User: The target is the cation tolerance protein CutA from the Parcubacteria group: MVLIYTTCRDTKEAVNLGTMILKERLASCVNLWPIQTIYHGKNEGELKNELEAVLMIKTMETKIADIEELISKHHSYAIPYIGAIDIRRFNRSYREWMTTVIKQ
The starting antibody Fv is: VH: EVKLLESGGGLVKPGGSLKLSCTASGIALSGLFISWVRQIPEKRLEWVASITIRGKIYYPDSVAGRFTISRDNVRNILYLQMSSLRSEDTALYYCARSPHMNYWGQGTLVTVSS VL: DIVMTQAAFSNPVTLGTSASISCRSTKSILSSSGISFLYWYLQKPGQSPQLLIYQTDMLASGVPNRFSSSGSGTDFTLRISRVEAEDVGVYYCAQNTKNLYTFGGGTKLEIK

Folding the sequences together gives this model.
């Protein structure tokens, strides 16, 4: 199992991307929540502080490429962050459920 | 700051060939879904080719078999190879980051005339 | 093929008043996710098209909130609540169902 992490402009975008991922059967579940983000601006030394949303995607390693392409295709950002976090271990009943909802 | 710049347009006779280039700066083409779109002056826009991040390619029927989209990820250049050109292919050709098409170049003019 | 239809001209508008531009598709562009991949672009004289709206109702970055769009299935409307002189140009709708784009013929917005 992997968690795919990306950040979105707002929760509406996170819902839209997450819904597309689930309808394609690429993931079992998504979580999303608002965050505050601090990042470097265009000018040297400038820091920006903005509200964003996290989209966290519970899926299998074999679906990373498909999810990355879908996010990159529909994301509002030109260069979105998309990372995969390996889950060393999770409960067996949840794993069994995941295999019933994620496509082969 | 993402910039797209088209080049390679010109005058060509019917049945001829031409290769257009789109040079990207501020972003890697390998990470983009990117398209060619054409416009006859003051007329409708027409999509003519796309290439996905993983290299899947799409064309409308109007150009299928005559146009080939490709990219060089090392040089960061998108290409449109056009062959068997017809007078109806006369247009201003843009490259645009897809699917939103939120970044457009300035266009390069292709004129197909005897 | 999905054909997008627009009237060639809007009714001329007085500055500061509202305008509406319609777009119709020959078949539904509603995706399985419940999102219609419908886009609005403005092309000002001598310029490349610029994105106003994506996914039917998502406002593009830098676009004033006096622009809005709604619709589903086959009928879509762009609204401009307080028309300014800078809004003059041709408005295009477009769809991208299954990576196959089609554009409307464009609607020219004119000021009285």
């Amino acid at each position: 199992m992997v968690l795919i992490y990306t950040t979105c402009r707002d929760t509406k975008e996170a819902v839209n991307l997450g819904t597309m991922i689930l309808k394609e059967r690429l993931a079992s579940c998504v979580n999303l929540w608002p965050i505050q983000t601090i990042y470097h601006g265009k000018n040297e030394g400038e820091l920006k502080n903005e509200l964003e949303a996290v989209l966290m995607i519970k899926t299998m390693e074999t679906k990373i490429a498909d999810i990355e392409e879908l996010i990159s295709k529909h994301h509002s950002y030109a260069i979105p962050y998309i990372g995969a976090i390996d889950i060393r271990r999770f409960n067996r009943s949840y794993r069994e459920w995941m295999t019933t909802v994620i496509k082969q | 700051e993402v910039k797209l710049l088209e080049s390679g347009g010109g005058l060509v006779k019917p049945g001829g060939s031409l290769k257009l280039s789109c040079t990207a700066s501020g972003i890697a083409l390998s990470g983009l879904f990117i398209s060619w779109v054409r416009q006859i002056p003051e007329k409708r826009l027409e999509w003519v080719a796309s290439i996905t991040i993983r290299g899947k390619i799409y064309y409308p029927d109007s150009v299928a078999g005559r146009f080939t989209i490709s990219r060089d990820n090392v040089r960061n250049i998108l290409y449109l190879q056009m062959s068997s050109l017809r007078s109806e292919d006369t247009a201003l050709y843009y490259c645009a980051r897809s699917p939103h098409m939120n970044y457009w170049g300035q266009g390069t003019l292709v004129t197909v005339s005897s | 093929d999905i054909v997008m239809t627009q009237a060639a001209f809007s009714n001329p508008v007085t500055l500061g008043t509202s305008a509406s531009i319609s777009c119709r598709s020959t078949k539904s562009i509603l995706s399985s996710s419940g999102i219609s991949f419908l886009y609005w672009y403005l092309q000002k004289p001598g310029q490349s098209p610029q994105l106003l709206i994506y996914q039917t109702d998502m406002l593009a970055s830098g676009v004033p909130n006096r622009f809005s769009s709604s619709g589903s299935g086959t009928d879509f409307t762009l609204r401009i609540s307080r028309v300014e002189a800078e809004d003059v140009g041709v408005y295009y709708c477009a769809q991208n169902t299954k990576n196959l784009y089609t554009f409307g013929g464009g609607t020219k917005l004119e000021i009285k």
Where do they meet?

Model: The site spans two helical stretches of CutA, Lys12 to Glu24 and Ala65 to His74, plus loops around Arg9 and from His75 to Ile79. Antibody residues carry H: or L: for the heavy or light chain, target residues have no prefix, and numbering is sequential along each chain. All structures and binding changes here are computed, not measured. Each variant is built on the running best and compared with it.

User: What does H:Asn102Asp do in CDR-H3?

Model: Predicted affinity decreases sharply. The asparagine only grazes Ser76, and with aspartate the complex cannot be modelled reliably. The swap adds a negative charge at almost the same size, but such a faint contact does not explain the drop.

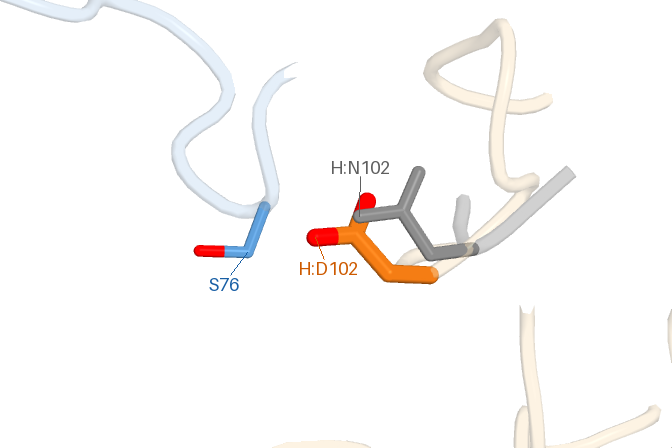
H:Asn102Asp beside Ser76, with the old side chain in gray, the new one in orange and target residues in blue. In every panel, a dashed line is a polar contact in that particular model; the text follows the consensus of the predictions, so the two can differ.

User: How about H:Tyr103Ser in CDR-H3 with L:Ser32Gly in CDR-L1?

Model: This variant scores far below the starting design, with no dependable placement on the target. H:Tyr103 rests against Ala78, while L:Ser32 just brushes Lys23. Serine gives up the ring's packing surface and glycine can loosen a loop, so either could contribute.

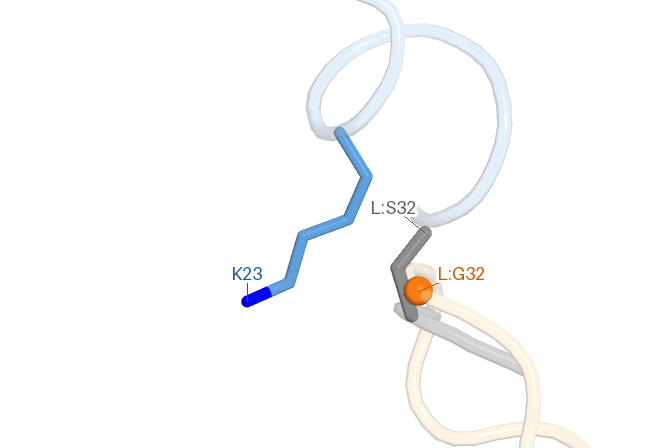
L:Ser32Gly near the target's Lys23.

User: And H:Gly26Asp, L:Phe37Leu and L:Tyr54Phe together?

Model: That is expected to be a much weaker binder, and its orientation is uncertain. L:Phe37 in CDR-L1 lies against Met20 and His74, bridging the two helices, which a smaller leucine may do less well. H:Gly26 in CDR-H1 skims Ile79, and the framework residue L:Tyr54 skims Arg9 and Ser76. Their effects cannot be separated here.

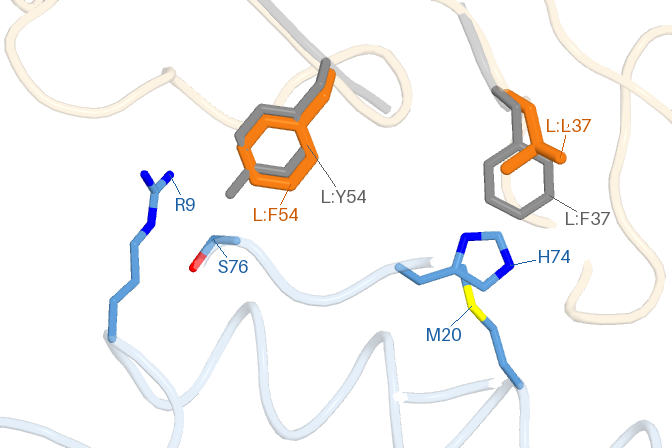
L:Tyr54Phe and L:Phe37Leu with Arg9, Met20, His74 and Ser76.

User: What about H:Thr52Ala and H:Arg54Gln in CDR-H2?

Model: Predicted affinity is essentially unchanged, so the starting design remains the running best. H:Arg54 packs against Ala65 and Glu69 and forms salt bridges with Asp66 and Glu69. Glutamine hydrogen-bonds to both acids and still packs against Glu69, while H:52 has little contact either way. Neutral hydrogen bonds seem able to stand in for the charge pairs.

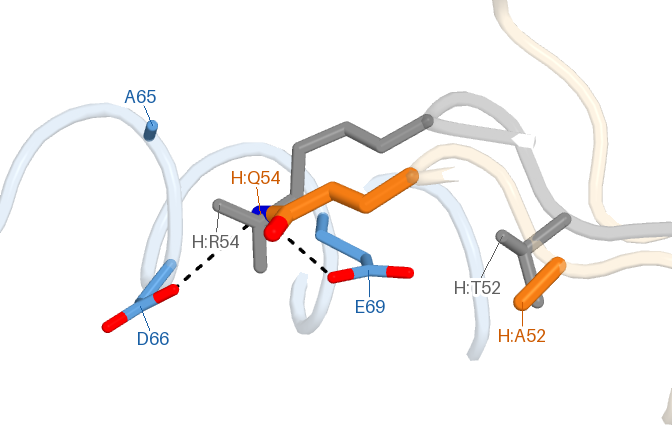
H:Arg54Gln and H:Thr52Ala facing Ala65, Asp66 and Glu69.

User: What happens with H:Leu32Ile, H:His100Phe and L:Ser33Trp?

Model: Predicted affinity increases, and all three swaps enter the running best. In CDR-H3, H:His100 packs against His74 and hydrogen-bonds to its backbone; phenylalanine gives up that bond but covers His74, His75 and Ser76. In CDR-L1, tryptophan keeps the serine's contacts with Met20 and Lys23, reaches Glu24 and His74, and hydrogen-bonds to Glu24. H:32 in CDR-H1 only grazes Ala78 before and after.

Nearby, H:Arg97 gains a hydrogen bond to the His75 backbone, and L:Ile35 loses contact with Met20. Broader aromatic packing is a plausible source of the gain, though no swap is tested alone.

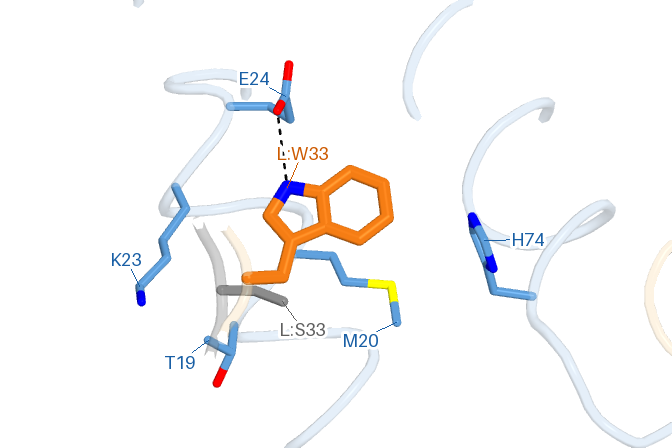
L:Ser33Trp among Thr19, Met20, Lys23, Glu24 and His74.

User: Staying in CDR-L1, what does L:Ile35Tyr do?

Model: It is expected to reduce affinity greatly. The isoleucine sits against Asn16, and the tyrosine variant yields no trustworthy complex. A large ring may be hard to fit between the helix and the nearby L:Trp33.

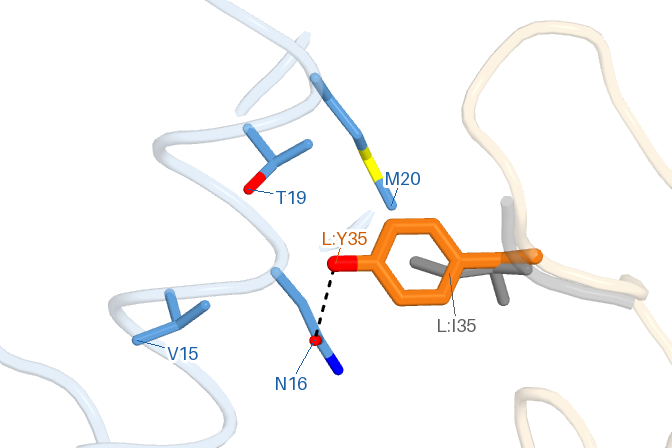
L:Ile35Tyr beside Val15, Asn16, Thr19 and Met20.

User: And L:Tyr54Gln in the framework?

Model: It scores below the running best, where L:Tyr54 now hydrogen-bonds to Arg9. Glutamine makes only glancing contact with Arg9 and Ser76. Elsewhere, H:Ile53 gains packing with Ser72 and H:Phe33 loses it with Glu69. The rigid tyrosine probably holds a polar group at a reach that glutamine cannot match.

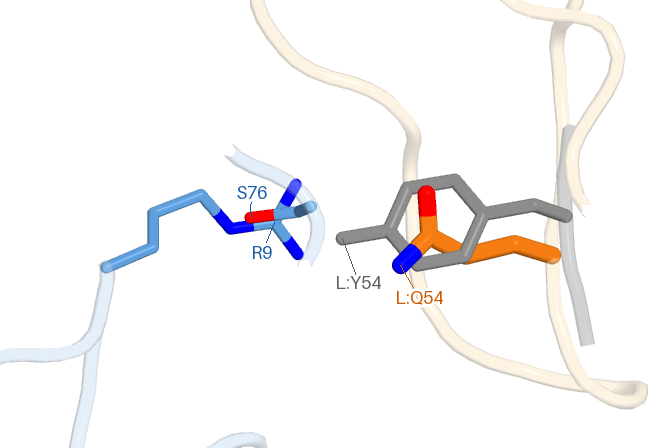
L:Tyr54Gln next to Arg9 and Ser76.

User: How does H:Arg97Tyr in CDR-H3 fare?

Model: Predicted affinity decreases steeply, and no reliable binding arrangement emerges. The arginine hydrogen-bonds to the backbone at His75 and Tyr77. Its flexible chain and donor-rich tip suit backbone carbonyls, and a stiff ring probably cannot reproduce that fit.

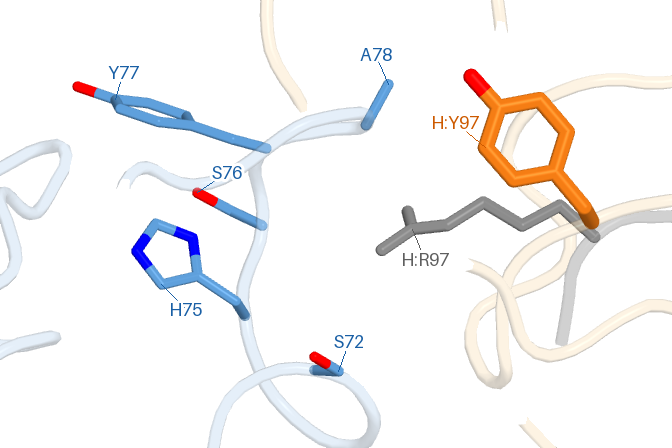
H:Arg97Tyr beside Ser72 and the stretch from His75 to Ala78.

User: What if H:Phe100Ala is combined with L:Ile35Phe and L:Tyr54Phe?

Model: The combination is expected to be a far weaker binder, with no convincing fit to the target. Alanine removes the ring covering His74 to Ser76, L:35 gains bulk beside Asn16, and L:54 loses the hydroxyl available for bonding to Arg9. Any of these could matter.

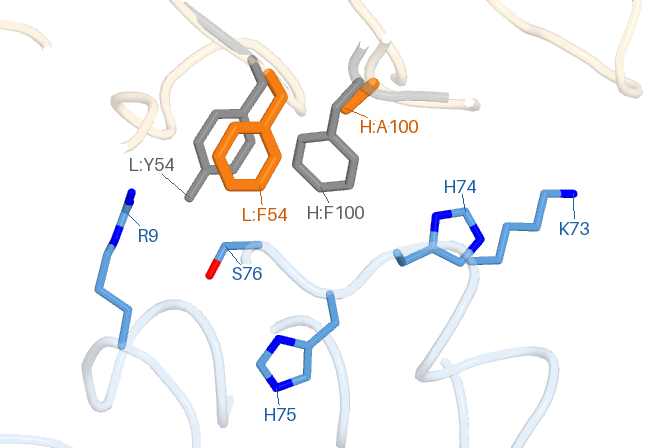
L:Tyr54Phe and H:Phe100Ala with Arg9 and the stretch from Lys73 to Ser76.

User: What do L:Asn96Glu and L:Tyr101His do in CDR-L3?

Model: They are expected to enhance affinity, and both join the running best. Neither original residue touches the target consistently. The glutamate forms a salt bridge with Lys73, while the histidine still has no lasting contact. H:Arg97 also gains packing with Ala78, and L:Tyr54 with Ser76. A longer, negative side chain reaching the lysine is the likeliest explanation, although an indirect role for the histidine remains possible.

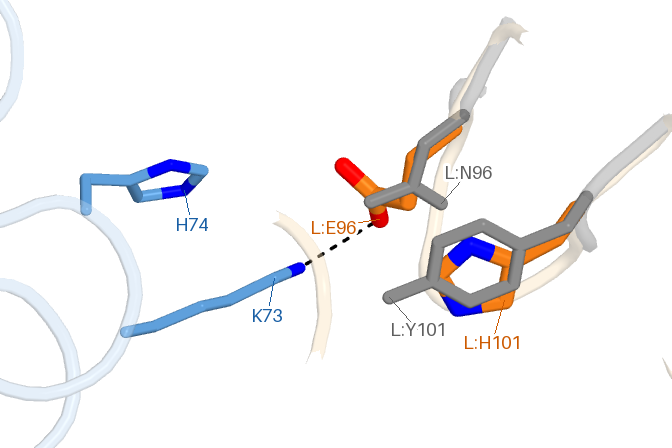
L:Asn96Glu and L:Tyr101His near Lys73 and His74.

User: Back in CDR-H2, what about H:Arg54Leu?

Model: This one scores below the running best. Leucine still packs against Glu69, but the salt bridges to Asp66 and Glu69 go, along with the packing and backbone hydrogen bond at Ala65. Since the earlier glutamine variant holds level, this acidic patch appears to need a hydrogen-bond donor more than a positive charge as such.

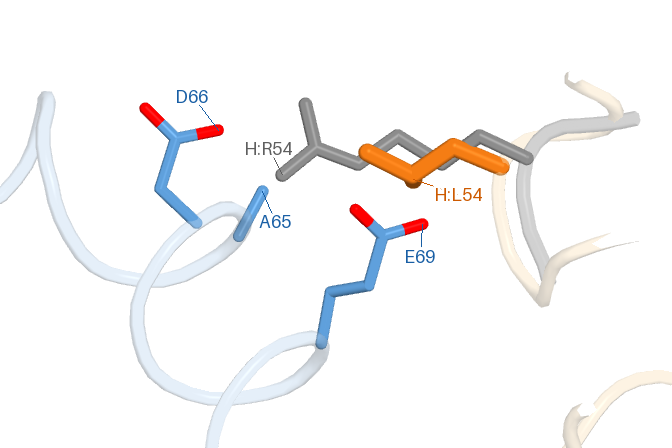
H:Arg54Leu facing Ala65, Asp66 and Glu69.

User: And L:Ile35Asn in CDR-L1?

Model: It is expected to be a stronger binder and becomes the running best. The isoleucine contacts Asn16 and Met20 at this stage, whereas asparagine has no persistent target contact. L:Trp33 picks up Asn16 and Thr19 while giving up its packing and hydrogen bond with Glu24, and H:Arg97 loses its packing with Ala78. A compact polar residue may leave room for the tryptophan to settle along the helix, which would also fit the poor prediction for tyrosine here.

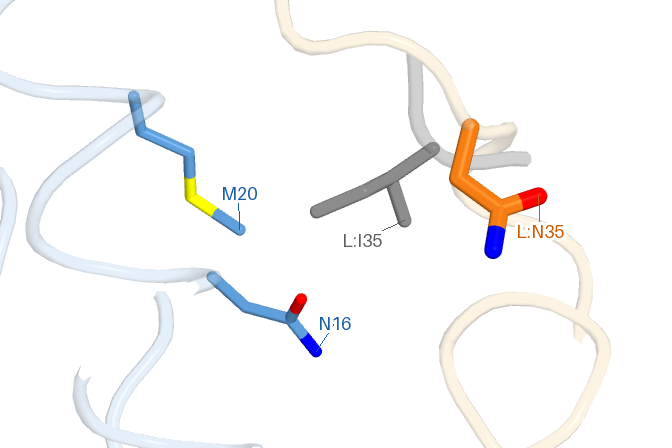
L:Ile35Asn beside Asn16 and Met20.

User: What comes of H:Phe33Arg, H:Ser98Glu and L:Phe37His?

Model: Predicted affinity decreases substantially. H:Phe33 in CDR-H1 packs against Glu69 and Lys73; arginine keeps only the Lys73 contact and puts a positive charge close to it. H:98 in CDR-H3 loses its faint touch on Lys73, while histidine at L:37 still contacts Met20 and His74.

H:Pro99 shifts from Lys73 to the His75 to Tyr77 stretch, H:Arg97 loses its bond to His75, and H:Ile27 leaves Ala78. Charge repulsion may disturb the fit, but the other swaps could share the blame.

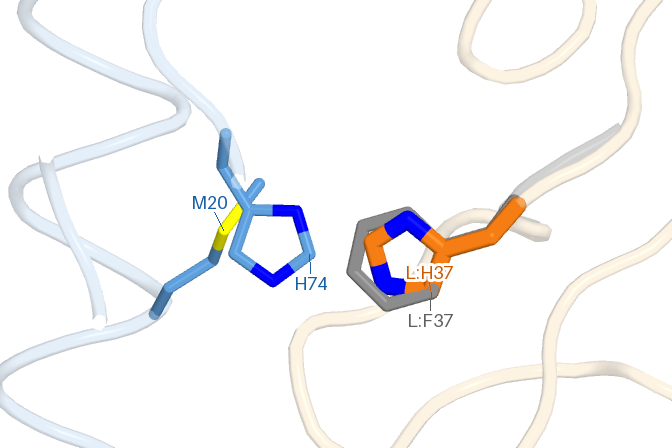
L:Phe37His against Met20 and His74.

User: And H:Phe33Arg with H:Ile53Tyr and H:Arg97Phe?

Model: This variant scores far below the running best. H:Arg33 forms a salt bridge with Glu69 but again crowds the positive Lys73, and H:Arg54 loses its own bridge to Glu69. In CDR-H2, tyrosine at H:53 packs against Glu68 and Ser72, where isoleucine only brushes Glu69 and Ser72. Phenylalanine at H:97 cannot make the bond to His75 and hardly reaches Ala78, which H:Ile27 also leaves.

New hydrogen bonds from H:Thr52 to Glu69 and L:Ser32 to Glu24, plus L:Tyr54 packing against Arg9, apparently do not compensate. The result echoes H:Arg97Tyr, without isolating a cause.

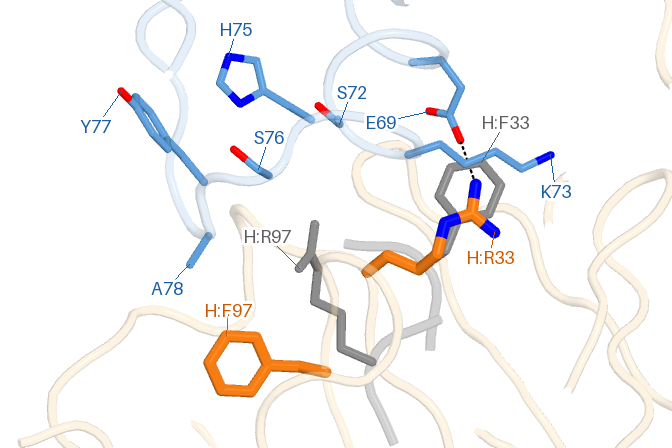
H:Phe33Arg and H:Arg97Phe with Glu69, Ser72, Lys73 and the loop from His75 to Ala78.

User: What about H:Ser98Thr, H:Pro99Arg and H:Phe100Leu in CDR-H3?

Model: Together they are expected to reduce affinity severely, leaving no credible model of the complex. H:Ser98 grazes Lys73, H:Pro99 packs against it, and H:Phe100 covers His74 to Ser76. Replacing a rigid proline, adding positive charge near the lysine and removing the ring are all possible causes.

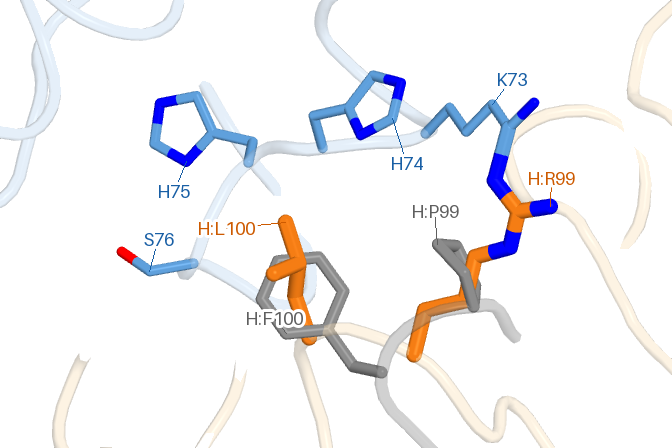
H:Phe100Leu and H:Pro99Arg beside Lys73, His74, His75 and Ser76.

User: How does H:Asn102Asp behave on the current running best?

Model: It scores about level and is not kept. Both side chains just skim Ser76, while H:Arg97 trades its bond to the His75 backbone for packing with Ala78. The same swap is far more costly in the starting design, so its predicted effect depends on the surrounding sequence. The contacts do not show why.

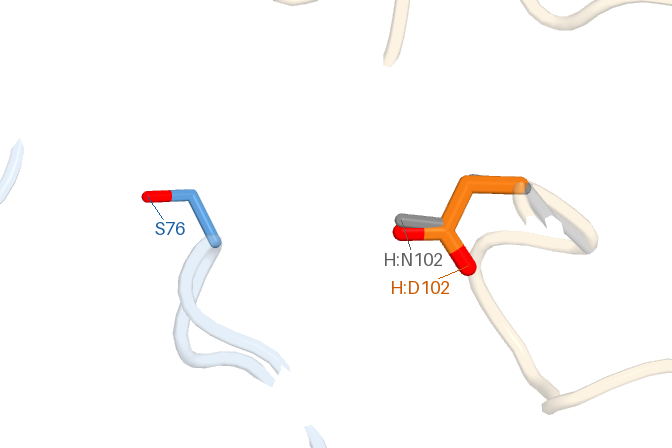
H:Asn102Asp next to the target's Ser76.

User: And with H:Met101Phe alongside H:Asn102Asp?

Model: Predicted affinity again stays about the same, and the running best stands. Neither methionine nor phenylalanine at H:101 holds a target contact, and H:102 still only skims Ser76. H:Arg97 moves its backbone bond from His75 to Ser76 and packs against Ala78. The added ring seems to find nothing on the target to cover.

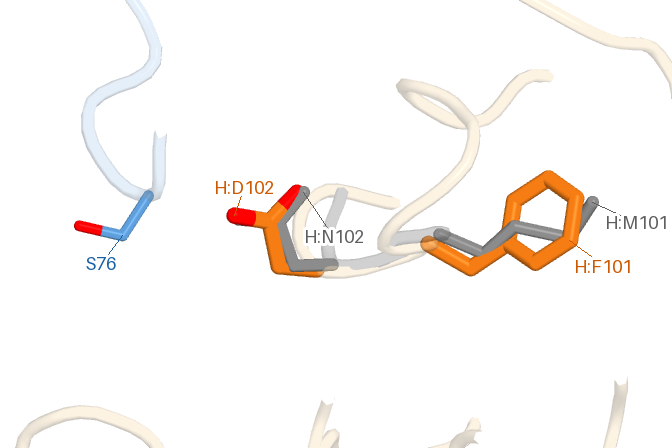
H:Asn102Asp and H:Met101Phe near Ser76.

User: Which design is best overall?

Model: It is the one carrying H:Leu32Ile, H:His100Phe, L:Ser33Trp, L:Ile35Asn, L:Asn96Glu and L:Tyr101His. It is expected to be a much stronger binder than the starting design, and its interface is modelled with confidence.
Its sequence is: VH: EVKLLESGGGLVKPGGSLKLSCTASGIALSGIFISWVRQIPEKRLEWVASITIRGKIYYPDSVAGRFTISRDNVRNILYLQMSSLRSEDTALYYCARSPFMNYWGQGTLVTVSS VL: DIVMTQAAFSNPVTLGTSASISCRSTKSILSSWGNSFLYWYLQKPGQSPQLLIYQTDMLASGVPNRFSSSGSGTDFTLRISRVEAEDVGVYYCAQETKNLHTFGGGTKLEIK

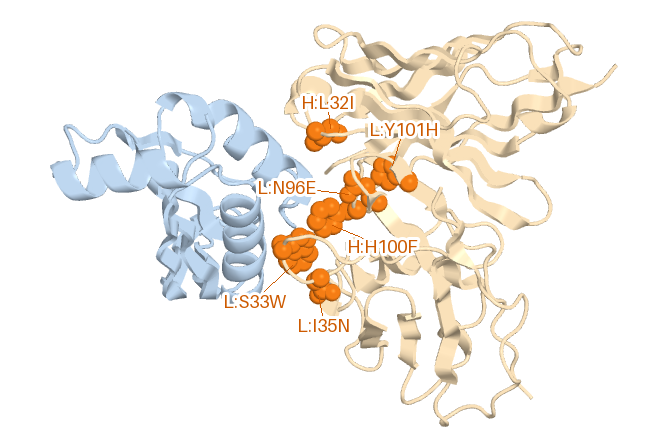
The final complex, with the target in pale blue, the binder in pale orange and side chains that differ from the start as orange spheres.

User: What does this target want from a binder?

Model: The predictions favor aromatic packing on the helices and the adjoining loop: H:Phe100 over His74 to Ser76, L:Trp33 along Asn16, Thr19 and Met20, and L:Phe37 between Met20 and His74. H:Ile27 and H:Tyr103 cover Ala78. Lys73 suits an acidic partner at L:96, a hydrogen bond from L:Asn99, and uncharged packing from H:Phe33 and H:Pro99.

They also favor arginine at H:97 for the backbone around His75, a long hydrogen-bond donor at H:54 for Asp66 and Glu69, tyrosine at L:54 for Arg9, and a compact polar residue at L:35. L:Asp57 pairs with Lys12 throughout the start and final models, though no variant tests it.

The predictions argue against rings at L:35 or H:97, a purely hydrophobic side chain at H:54, and glutamine at L:54. Less certainly, because the evidence comes from combined swaps, they disfavor positive charge beside Lys73 and smaller side chains at H:100.